# Editing an antibody against a helix-turn-helix protein

The target, a helix-turn-helix protein from Sphingobacteriaceae: MAKKEKKEPIYRIGAILAEQGVKKEVFAGLVGVNSGTVSEWINHKGYPEASRLPKIAEVLNVNRQLLLIETKPKEGKSPAQIKTEEKETR

The starting antibody Fv, with its heavy and light variable domains: VH: QVQLQESGPGLVKPSETLSLTCTVSGFSVSKTSWSWIRQPPGKGLEWIGYITSSGSTNFHSPLKSRVTISVDTSKNQFSLKLSSVTAADTAVYYCAKALNPYIIMGRDLAGFDYWGQGTLVTVSS VL: DIQMTQSPSSLSASVGDRVTITCRASENINNFLAWYQQKQGKAPKLLLYAVKVLADGVPSRFSGSGSGTDYTLTISSLQPEDFATYFCQHSYTNQLTFGQGTKLEIK

Predicted starting complex, target first:
Amino acid sequence: MAKKEKKEPIYRIGAILAEQGVKKEVFAGLVGVNSGTVSEWINHKGYPEASRLPKIAEVLNVNRQLLLIETKPKEGKSPAQIKTEEKETR
Amino acid sequence: QVQLQESGPGLVKPSETLSLTCTVSGFSVSKTSWSWIRQPPGKGLEWIGYITSSGSTNFHSPLKSRVTISVDTSKNQFSLKLSSVTAADTAVYYCAKALNPYIIMGRDLAGFDYWGQGTLVTVSS
Amino acid sequence: DIQMTQSPSSLSASVGDRVTITCRASENINNFLAWYQQKQGKAPKLLLYAVKVLADGVPSRFSGSGSGTDYTLTISSLQPEDFATYFCQHSYTNQLTFGQGTKLEIK
């Protein structure tokens, strides 16, 4: 049974639409999906297929990486990076 | 309510400049893109060009060397000049408002949601 | 430089009929497609944009579909006021073009 529970937010499509003032139905028409599908993406109840990301970025006129919610790694450097920096002293 | 109205001479001599003005009410001319479209009698629609809210212009390539589109924000108007006219430029000329549901960069137009009534310009000697 | 070709060039139909008009682009226009209705002696009126989004005040009997190069306008139950010429138009590039038009006559 498919539940439409909230998923981990990955994409900032809703934020970009709001920043640009683009209506959901217009975005849906340009991408070729229904407005309910866009609502699921905006509310983090579904993800676009990866194959759609180039079209979504084109429609929104953004680099593909701007579609992603920015995150930070947990703690700074890997062990390999620490060892490398220790050798490259000064 | 948004309204557009074309004005200008209905008769222009060959080789002269066709000059039209579109007066806009109910919407600021500085807030969206605006276009001129023409229709020769009994024929289809031909896009002439548009001017964006930033003042950038794009023209139908075959007409580009003869077309100027400009905006007068103080009168809330935009205008068309088409130089060196011939009989082939005889048409009904429409001004139109771009439907800009965004903001989609580089694609400022989804269509034209408001049009003037059109004005016939005849080019004859 | 993207050519828009409509089919048919004209058709006759009766009130209540379902009418379909097609628009073919010479290149992919990625759903940047609008439809207009023009009654004789009047300015065009926007019907649909982004393939399937109804413009304000347009009756729900008008619908749009398609993708890529092939697009369709459908009138589900033709009314007497739908006698007009219909145009498609793309805005995918900065060189906007209209189709040549489809004249719809009511029998």

The site spans two mostly helical stretches of the target, Gln20 to Asn34 and Lys55 to Asn61. It mixes hydrophobic residues (Val22, Val26, Leu30, Val59) with charged ones (Lys23, Glu25, Lys55, Glu58). At the start, the light chain makes most of the contact, while the heavy chain's third binding loop, CDR-H3, reaches target Glu58 and Asn61.

Numbering runs sequentially along each chain. All structures and binding effects here are computational predictions, with no experimental measurements behind them.

## Variant 1

Are heavy Asp108→Lys and Ala110→Val tolerated without loss of predicted affinity? Both original residues sit in CDR-H3, and neither keeps steady contact with the target.

Result: Yes, and predicted affinity improves greatly. This becomes the working design.

Heavy Val110 now rests against target Leu30, while heavy Lys108 grazes target Glu58. Light Asn30 loses a hydrogen bond to target Lys55. Valine probably covers more hydrophobic surface, and a positive charge may suit the nearby glutamate better than a negative one, but the two effects cannot be separated.

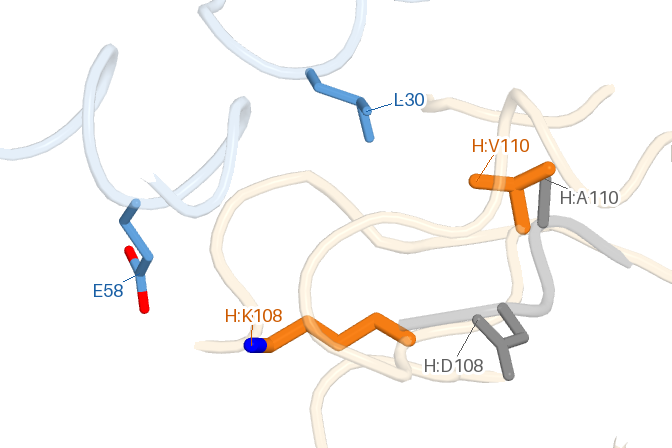
Heavy Ala110→Val and Asp108→Lys, with old side chains in gray, new ones in orange, and target Leu30 and Glu58 in blue. Throughout, dashed lines are the polar contacts of just the one model drawn; a bond that most other predictions lack is treated as absent in the text.

## Variant 2

Are heavy Tyr102→Gly, light Phe32→Met and light Tyr92→Phe predicted to give a stronger binder, a weaker binder or no change? On the target, Tyr102 contacts Gln20 and Gly21, Phe32 in CDR-L1 contacts Leu30, and Tyr92 in CDR-L3 lies against Glu58 and hydrogen-bonds to it.

Result: A much weaker predicted binder.

No reliable binding pose emerges. Removing two aromatic rings and a hydrogen-bonding hydroxyl may strip away too much at once.

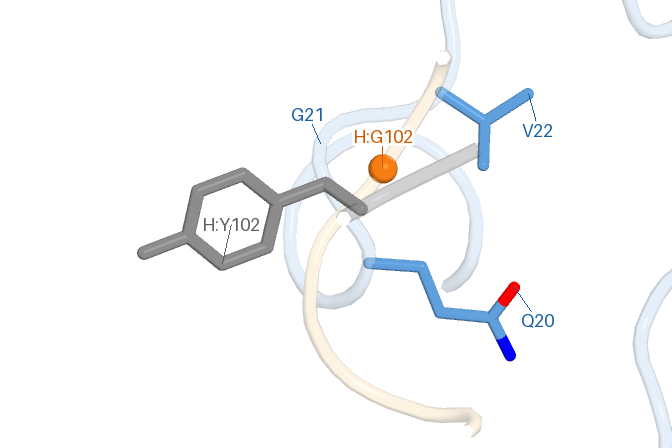
Heavy Tyr102→Gly beside target Gln20, Gly21 and Val22.

## Variant 3

Is the variant with light Asn31→Pro, Tyr49→Asn and Tyr92→Phe predicted to bind better or worse than the working design? Asn31 hydrogen-bonds to the target's Gly29 backbone and touches its Leu30. Framework Tyr49 covers target Val26, and Tyr92 bonds to target Glu58.

Result: Much worse, by prediction.

The complex cannot be modelled with confidence. Proline lacks asparagine's side-chain amide and constrains the loop, which could compound the loss of Tyr49's ring and Tyr92's hydroxyl.

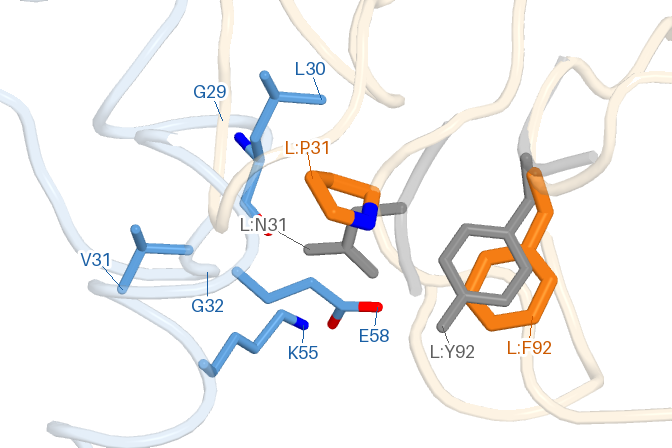
Light Asn31→Pro and Tyr92→Phe, laid onto the earlier pose near target Gly29, Leu30 and Glu58.

## Variant 4

Can the design take heavy Asn100→Gly and light Phe32→Leu without losing computed affinity? Asn100 has no steady target partner, while Phe32 leans on target Leu30.

Result: No, predicted affinity falls.

Light Leu32 still reaches target Leu30, and heavy Ile104 and Met105 gain contacts. However, light Tyr92 lets go of target Glu58, and light Asn30 stops packing against target Lys55. The ring at light 32 may help position those neighbours, or glycine may loosen CDR-H3.

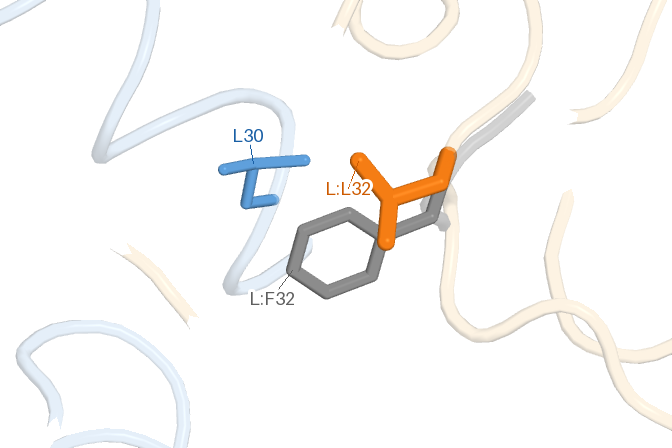
Light Phe32→Leu beside target Leu30.

## Variant 5

Do heavy Met105→Ala and Lys108→Phe leave predicted binding stronger, weaker or unchanged? Met105 lies against target Val22 and Val59, and Lys108 just reaches target Glu58.

Result: A weaker binder, as modelled.

Heavy Ala105 touches target Asn61 instead, heavy Phe108 finds no steady partner, and light Lys52 stops packing against target Gly29. Alanine is probably too short to cover the valines, and the lost positive charge may also matter.

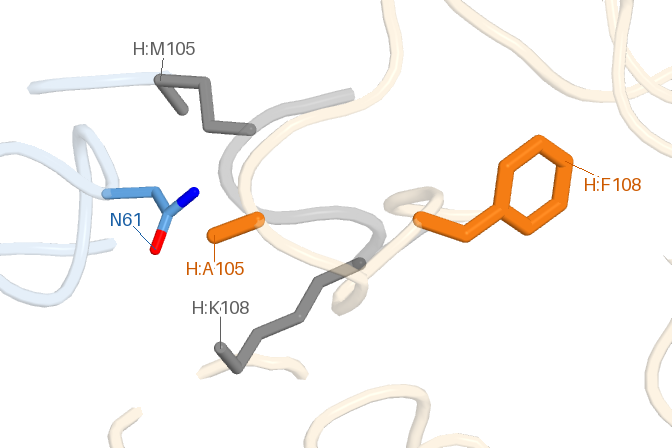
Heavy Met105→Ala and Lys108→Phe with target Asn61, the old binder laid onto the new pose.

## Variant 6

Is the variant with heavy Tyr102→Phe and light Tyr92→Arg expected to bind better or worse? The heavy tyrosine touches target Gln20 and Gly21, and the light one hydrogen-bonds to target Glu58.

Result: Predicted to bind worse than the working design.

Heavy Phe102 shifts onto target Val22 and Val59. Target Glu58 gains salt bridges from light Arg92 and heavy Lys108, plus a hydrogen bond from light Asn30. These attractive-looking contacts do not explain the decline.

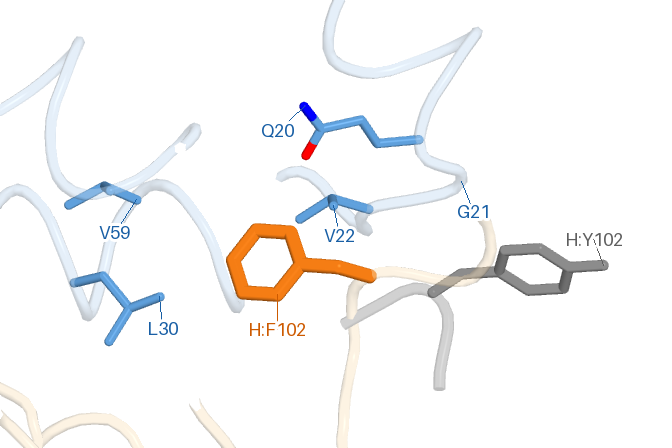
Heavy Tyr102→Phe among target Gln20, Gly21, Val22 and Val59.

## Variant 7

Are heavy Gly106→Asp and light Phe32→Asp tolerated? Gly106 in CDR-H3 brushes target Asn61, and Phe32 covers target Leu30.

Result: No, predicted affinity drops sharply.

The antibody has no dependable placement. A carboxylate is likely a poor partner for leucine, and the added negative charges may repel target Glu58.

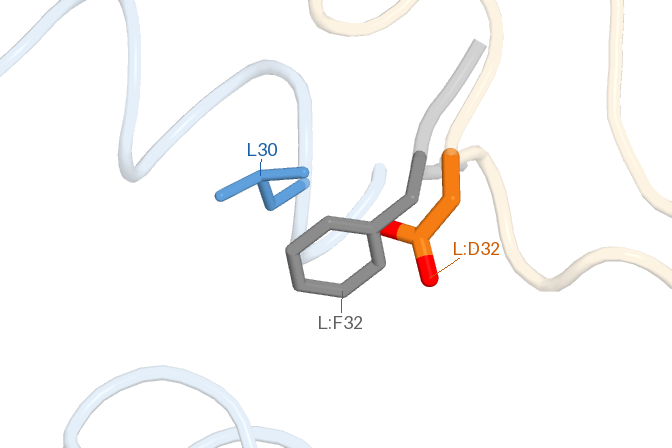
Light Phe32→Asp beside target Leu30.

## Variant 8

Which prediction fits heavy Gly106→Gln with light Asn30→Thr and Lys52→Arg: stronger, weaker or no change? Gly106 skims target Asn61, and Asn30 contacts target Lys55. Lys52 in CDR-L2 touches target Gly29 and hydrogen-bonds to the target's Val33 backbone.

Result: A weaker predicted binder.

Light Thr30 keeps the contact with Lys55. Light Arg52 keeps the backbone bond but packs against Val33 instead of Gly29. Heavy Gln106 has no lasting contact, while heavy Ile104 picks up target Gln20. With so much preserved, the cause is unclear, though losing glycine's flexibility could contribute.

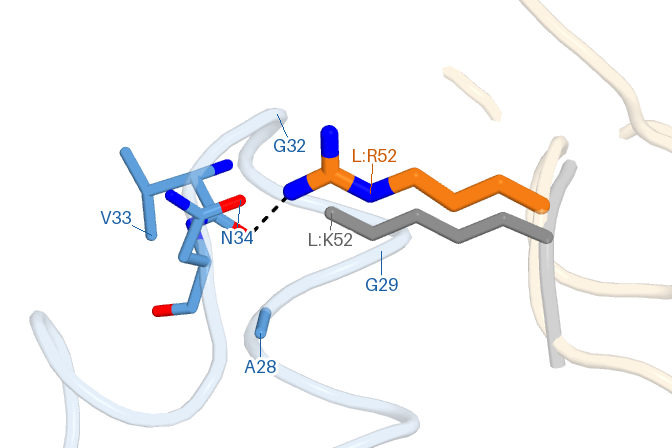
Light Lys52→Arg near target Gly29, Val33 and Asn34.

## Variant 9

With heavy Gly106→Gln and light Ala50→Gly, is the antibody predicted to bind better or worse? Gly106 lightly touches target Asn61, and Ala50 in CDR-L2 nestles against target Gly29 and Leu30.

Result: Computed binding is much worse.

The pose is too uncertain to read. Alanine's methyl group may fill a small space that glycine leaves empty, although the heavy edit could share responsibility.

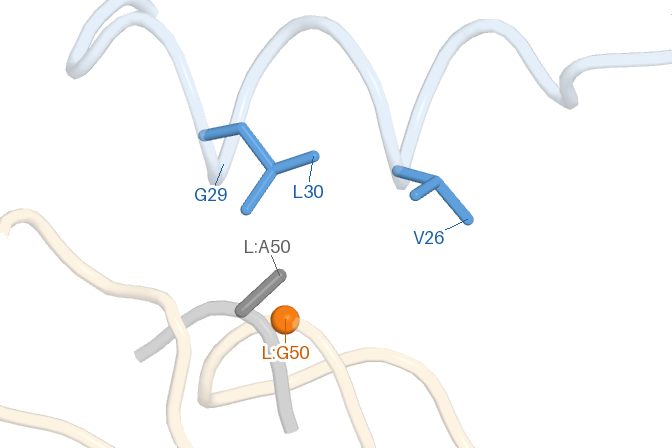
Light Ala50→Gly facing target Val26, Gly29 and Leu30.

## Variant 10

Does modelled affinity hold with light Asn30→Tyr, Ala50→Val and Val53→His? Asn30 contacts target Lys55, Ala50 meets target Gly29 and Leu30, and Val53 touches target Glu25.

Result: No, a large loss is predicted.

No convincing complex forms in the model. Every replacement is larger, so crowding is plausible, particularly where light 50 approaches the target helix.

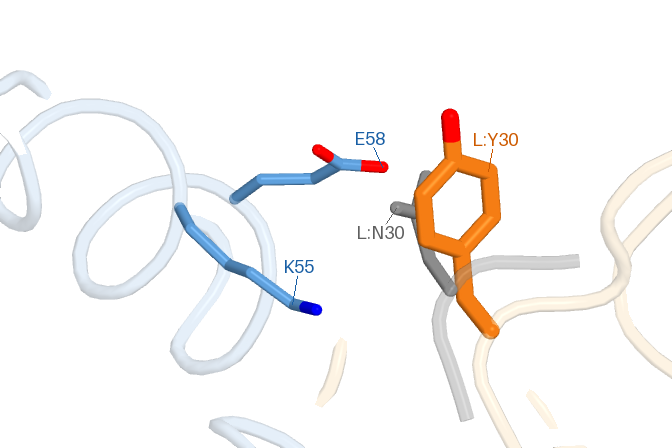
Light Asn30→Tyr near target Lys55 and Glu58.

## Variant 11

Is predicted binding stronger, weaker or unchanged with heavy Tyr102→Lys, heavy Gly106→Val and light Ala50→Asp? Tyr102 rests on target Gln20 and Gly21, Gly106 grazes target Asn61, and Ala50 contacts target Gly29 and Leu30.

Result: Much weaker, as modelled.

There is no trustworthy pose to inspect. Aspartate may bury a charge against the helix, and branched valine may restrict a bend in CDR-H3.

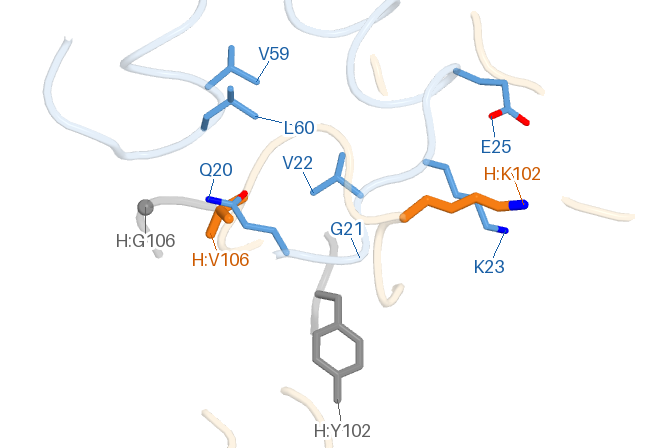
Heavy Tyr102→Lys and Gly106→Val, laid onto the earlier pose near target Gln20, Gly21, Val22 and Val59.

## Variant 12

Is the variant with light Phe32→Tyr and Tyr92→Trp expected to bind better or worse? Phe32 covers target Leu30, while Tyr92 both packs against and hydrogen-bonds to target Glu58.

Result: Better predicted binding. Both edits join the working design.

Light Tyr32 keeps Leu30 and now also touches Glu58, taking over the hydrogen bond, while light Trp92 still lies against that glutamate. Heavy Arg107 gains a hydrogen bond to target Gln20, and light Asn30 loses its packing against target Lys55. The edits plausibly cooperate, one supplying the hydroxyl and the other a broader ring.

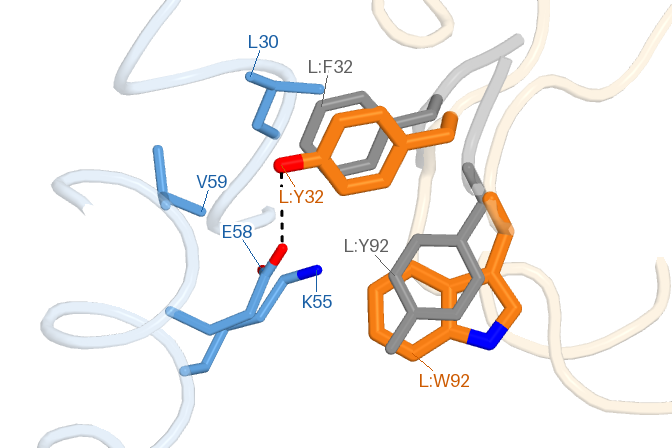
Light Phe32→Tyr and Tyr92→Trp with target Leu30, Lys55, Glu58 and Val59.

## Variant 13

Are heavy Ile104→Asn and light Val51→His tolerated without loss of predicted affinity? Ile104 in CDR-H3 leans on target Gln20, and Val51 in CDR-L2 only skims target Gly29.

Result: No, modelled affinity declines.

Light His51 presses against Gly29 and bonds to its backbone, but heavy Asn104 merely grazes target Glu19. Heavy Arg107 loses its bond to target Gln20, and light Tyr32 releases target Glu58. The local gain seems to be outweighed by losses elsewhere.

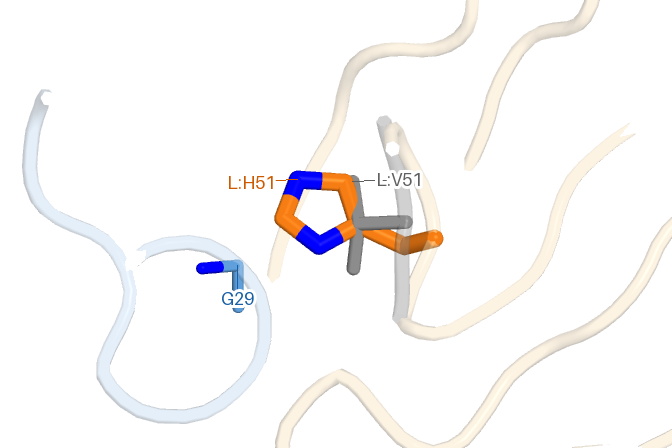
Light Val51→His beside target Gly29.

## Variant 14

How does the prediction sort heavy Pro101→Tyr with light Tyr32→Phe and Lys52→Ser: stronger, weaker or no change? Pro101 touches target Val26, Tyr32 spans target Leu30 and Glu58, and Lys52 engages target Gly29 and the Val33 backbone.

Result: A much weaker predicted binder.

Heavy Tyr101 spreads across target Val22, Val26, Leu30 and Val59, bonding to the Val59 backbone. Yet light Phe32 retains only Leu30, and light Ser52 scarcely reaches Gly29. Heavy Arg107 and light Asn30 also lose hydrogen bonds. The extra packing apparently cannot replace these polar contacts, and proline may have helped shape CDR-H3.

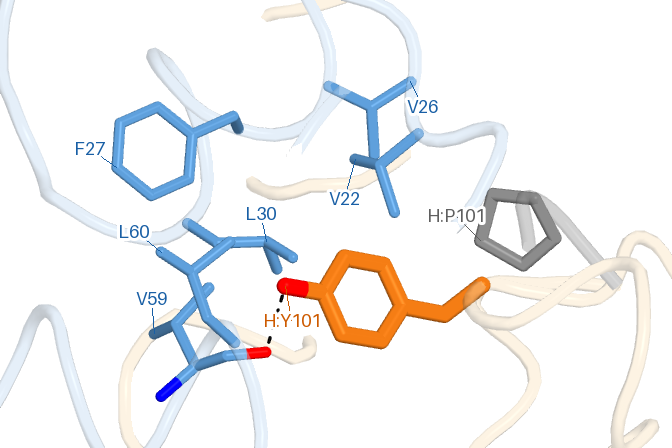
Heavy Pro101→Tyr among target Val22, Val26, Leu30 and Val59.

## Variant 15

With heavy Leu99→Glu, Asn100→Ser and Tyr102→Glu, is the antibody predicted to bind better or worse? Of these CDR-H3 residues, only Tyr102 has a steady partner, now target Val22.

Result: Better, by prediction. This becomes the working design.

Heavy Glu99 forms a salt bridge with target Lys23. Heavy Ser100 makes no steady contact, heavy Glu102 brushes Val22, and light Ala50 gains target Val26. The new charge pair is the likeliest explanation, though no variant tests it alone.

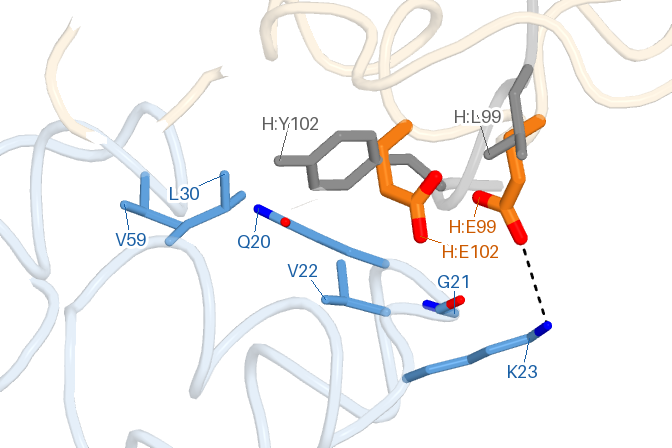
Heavy Tyr102→Glu and Leu99→Glu near target Val22 and Lys23.

## Variant 16

Can light Tyr32→Ser and Val51→Phe be made without losing computed affinity? Tyr32 contacts target Leu30 and hydrogen-bonds to target Glu58, while Val51 just reaches target Gly29.

Result: No, predicted affinity falls steeply.

The binding pose is unresolved. Serine is probably too short to span Leu30 and Glu58, and phenylalanine may crowd the helix near Gly29.

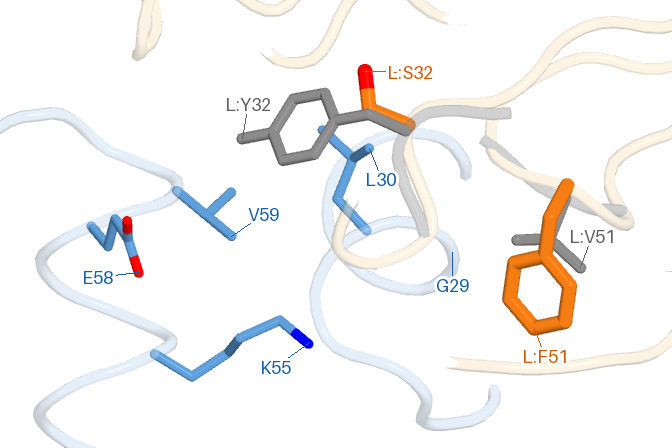
Light Tyr32→Ser and Val51→Phe with target Gly29, Leu30 and Glu58.

## What this target wants

The best design is variant 15, predicted to bind far better than the start: VH: QVQLQESGPGLVKPSETLSLTCTVSGFSVSKTSWSWIRQPPGKGLEWIGYITSSGSTNFHSPLKSRVTISVDTSKNQFSLKLSSVTAADTAVYYCAKAESPEIIMGRKLVGFDYWGQGTLVTVSS VL: DIQMTQSPSSLSASVGDRVTITCRASENINNYLAWYQQKQGKAPKLLLYAVKVLADGVPSRFSGSGSGTDYTLTISSLQPEDFATYFCQHSWTNQLTFGQGTKLEIK

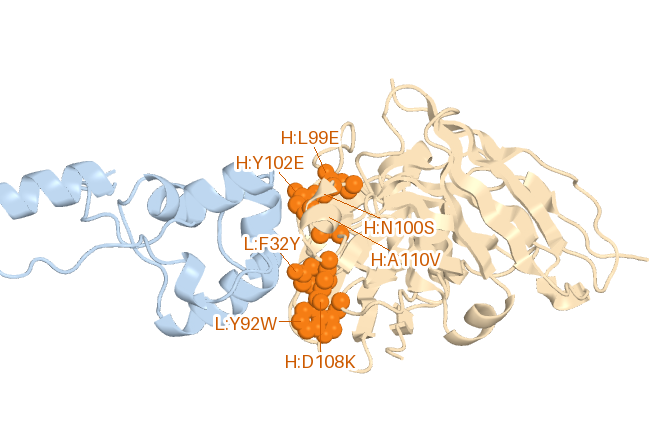
The final complex, with the target pale blue, the binder pale orange and side chains that differ from the start as orange spheres.

This design carries heavy Leu99→Glu, Asn100→Ser, Tyr102→Glu, Asp108→Lys and Ala110→Val, plus light Phe32→Tyr and Tyr92→Trp. Because edits came in groups, preferences at single positions are inferences.

The predictions favor close hydrophobic cover of target Val26, Gly29 and Leu30: valine at heavy 110, aromatic rings at light 32 and 49, and small alanine at light 50. Around that core, they favor an acid at heavy 99 for target Lys23, and light Tyr32's hydroxyl with light Trp92's ring for target Glu58.

They also favor keeping the hydrogen bonds from light Asn31 and Lys52 to the target backbone. In the final CDR-H3, the backbones of heavy Met105 and Gly106 bond to target Asn61, while heavy Arg107 lies across target Val59 and Leu60.

The edits to avoid are those seen only in weaker predicted binders, notably removing the ring at light 32, replacing light Ala50 or heavy Gly106, and enlarging light Val51. Above all, the predictions favor adding contacts while keeping the light chain's hold on target Leu30 and Glu58.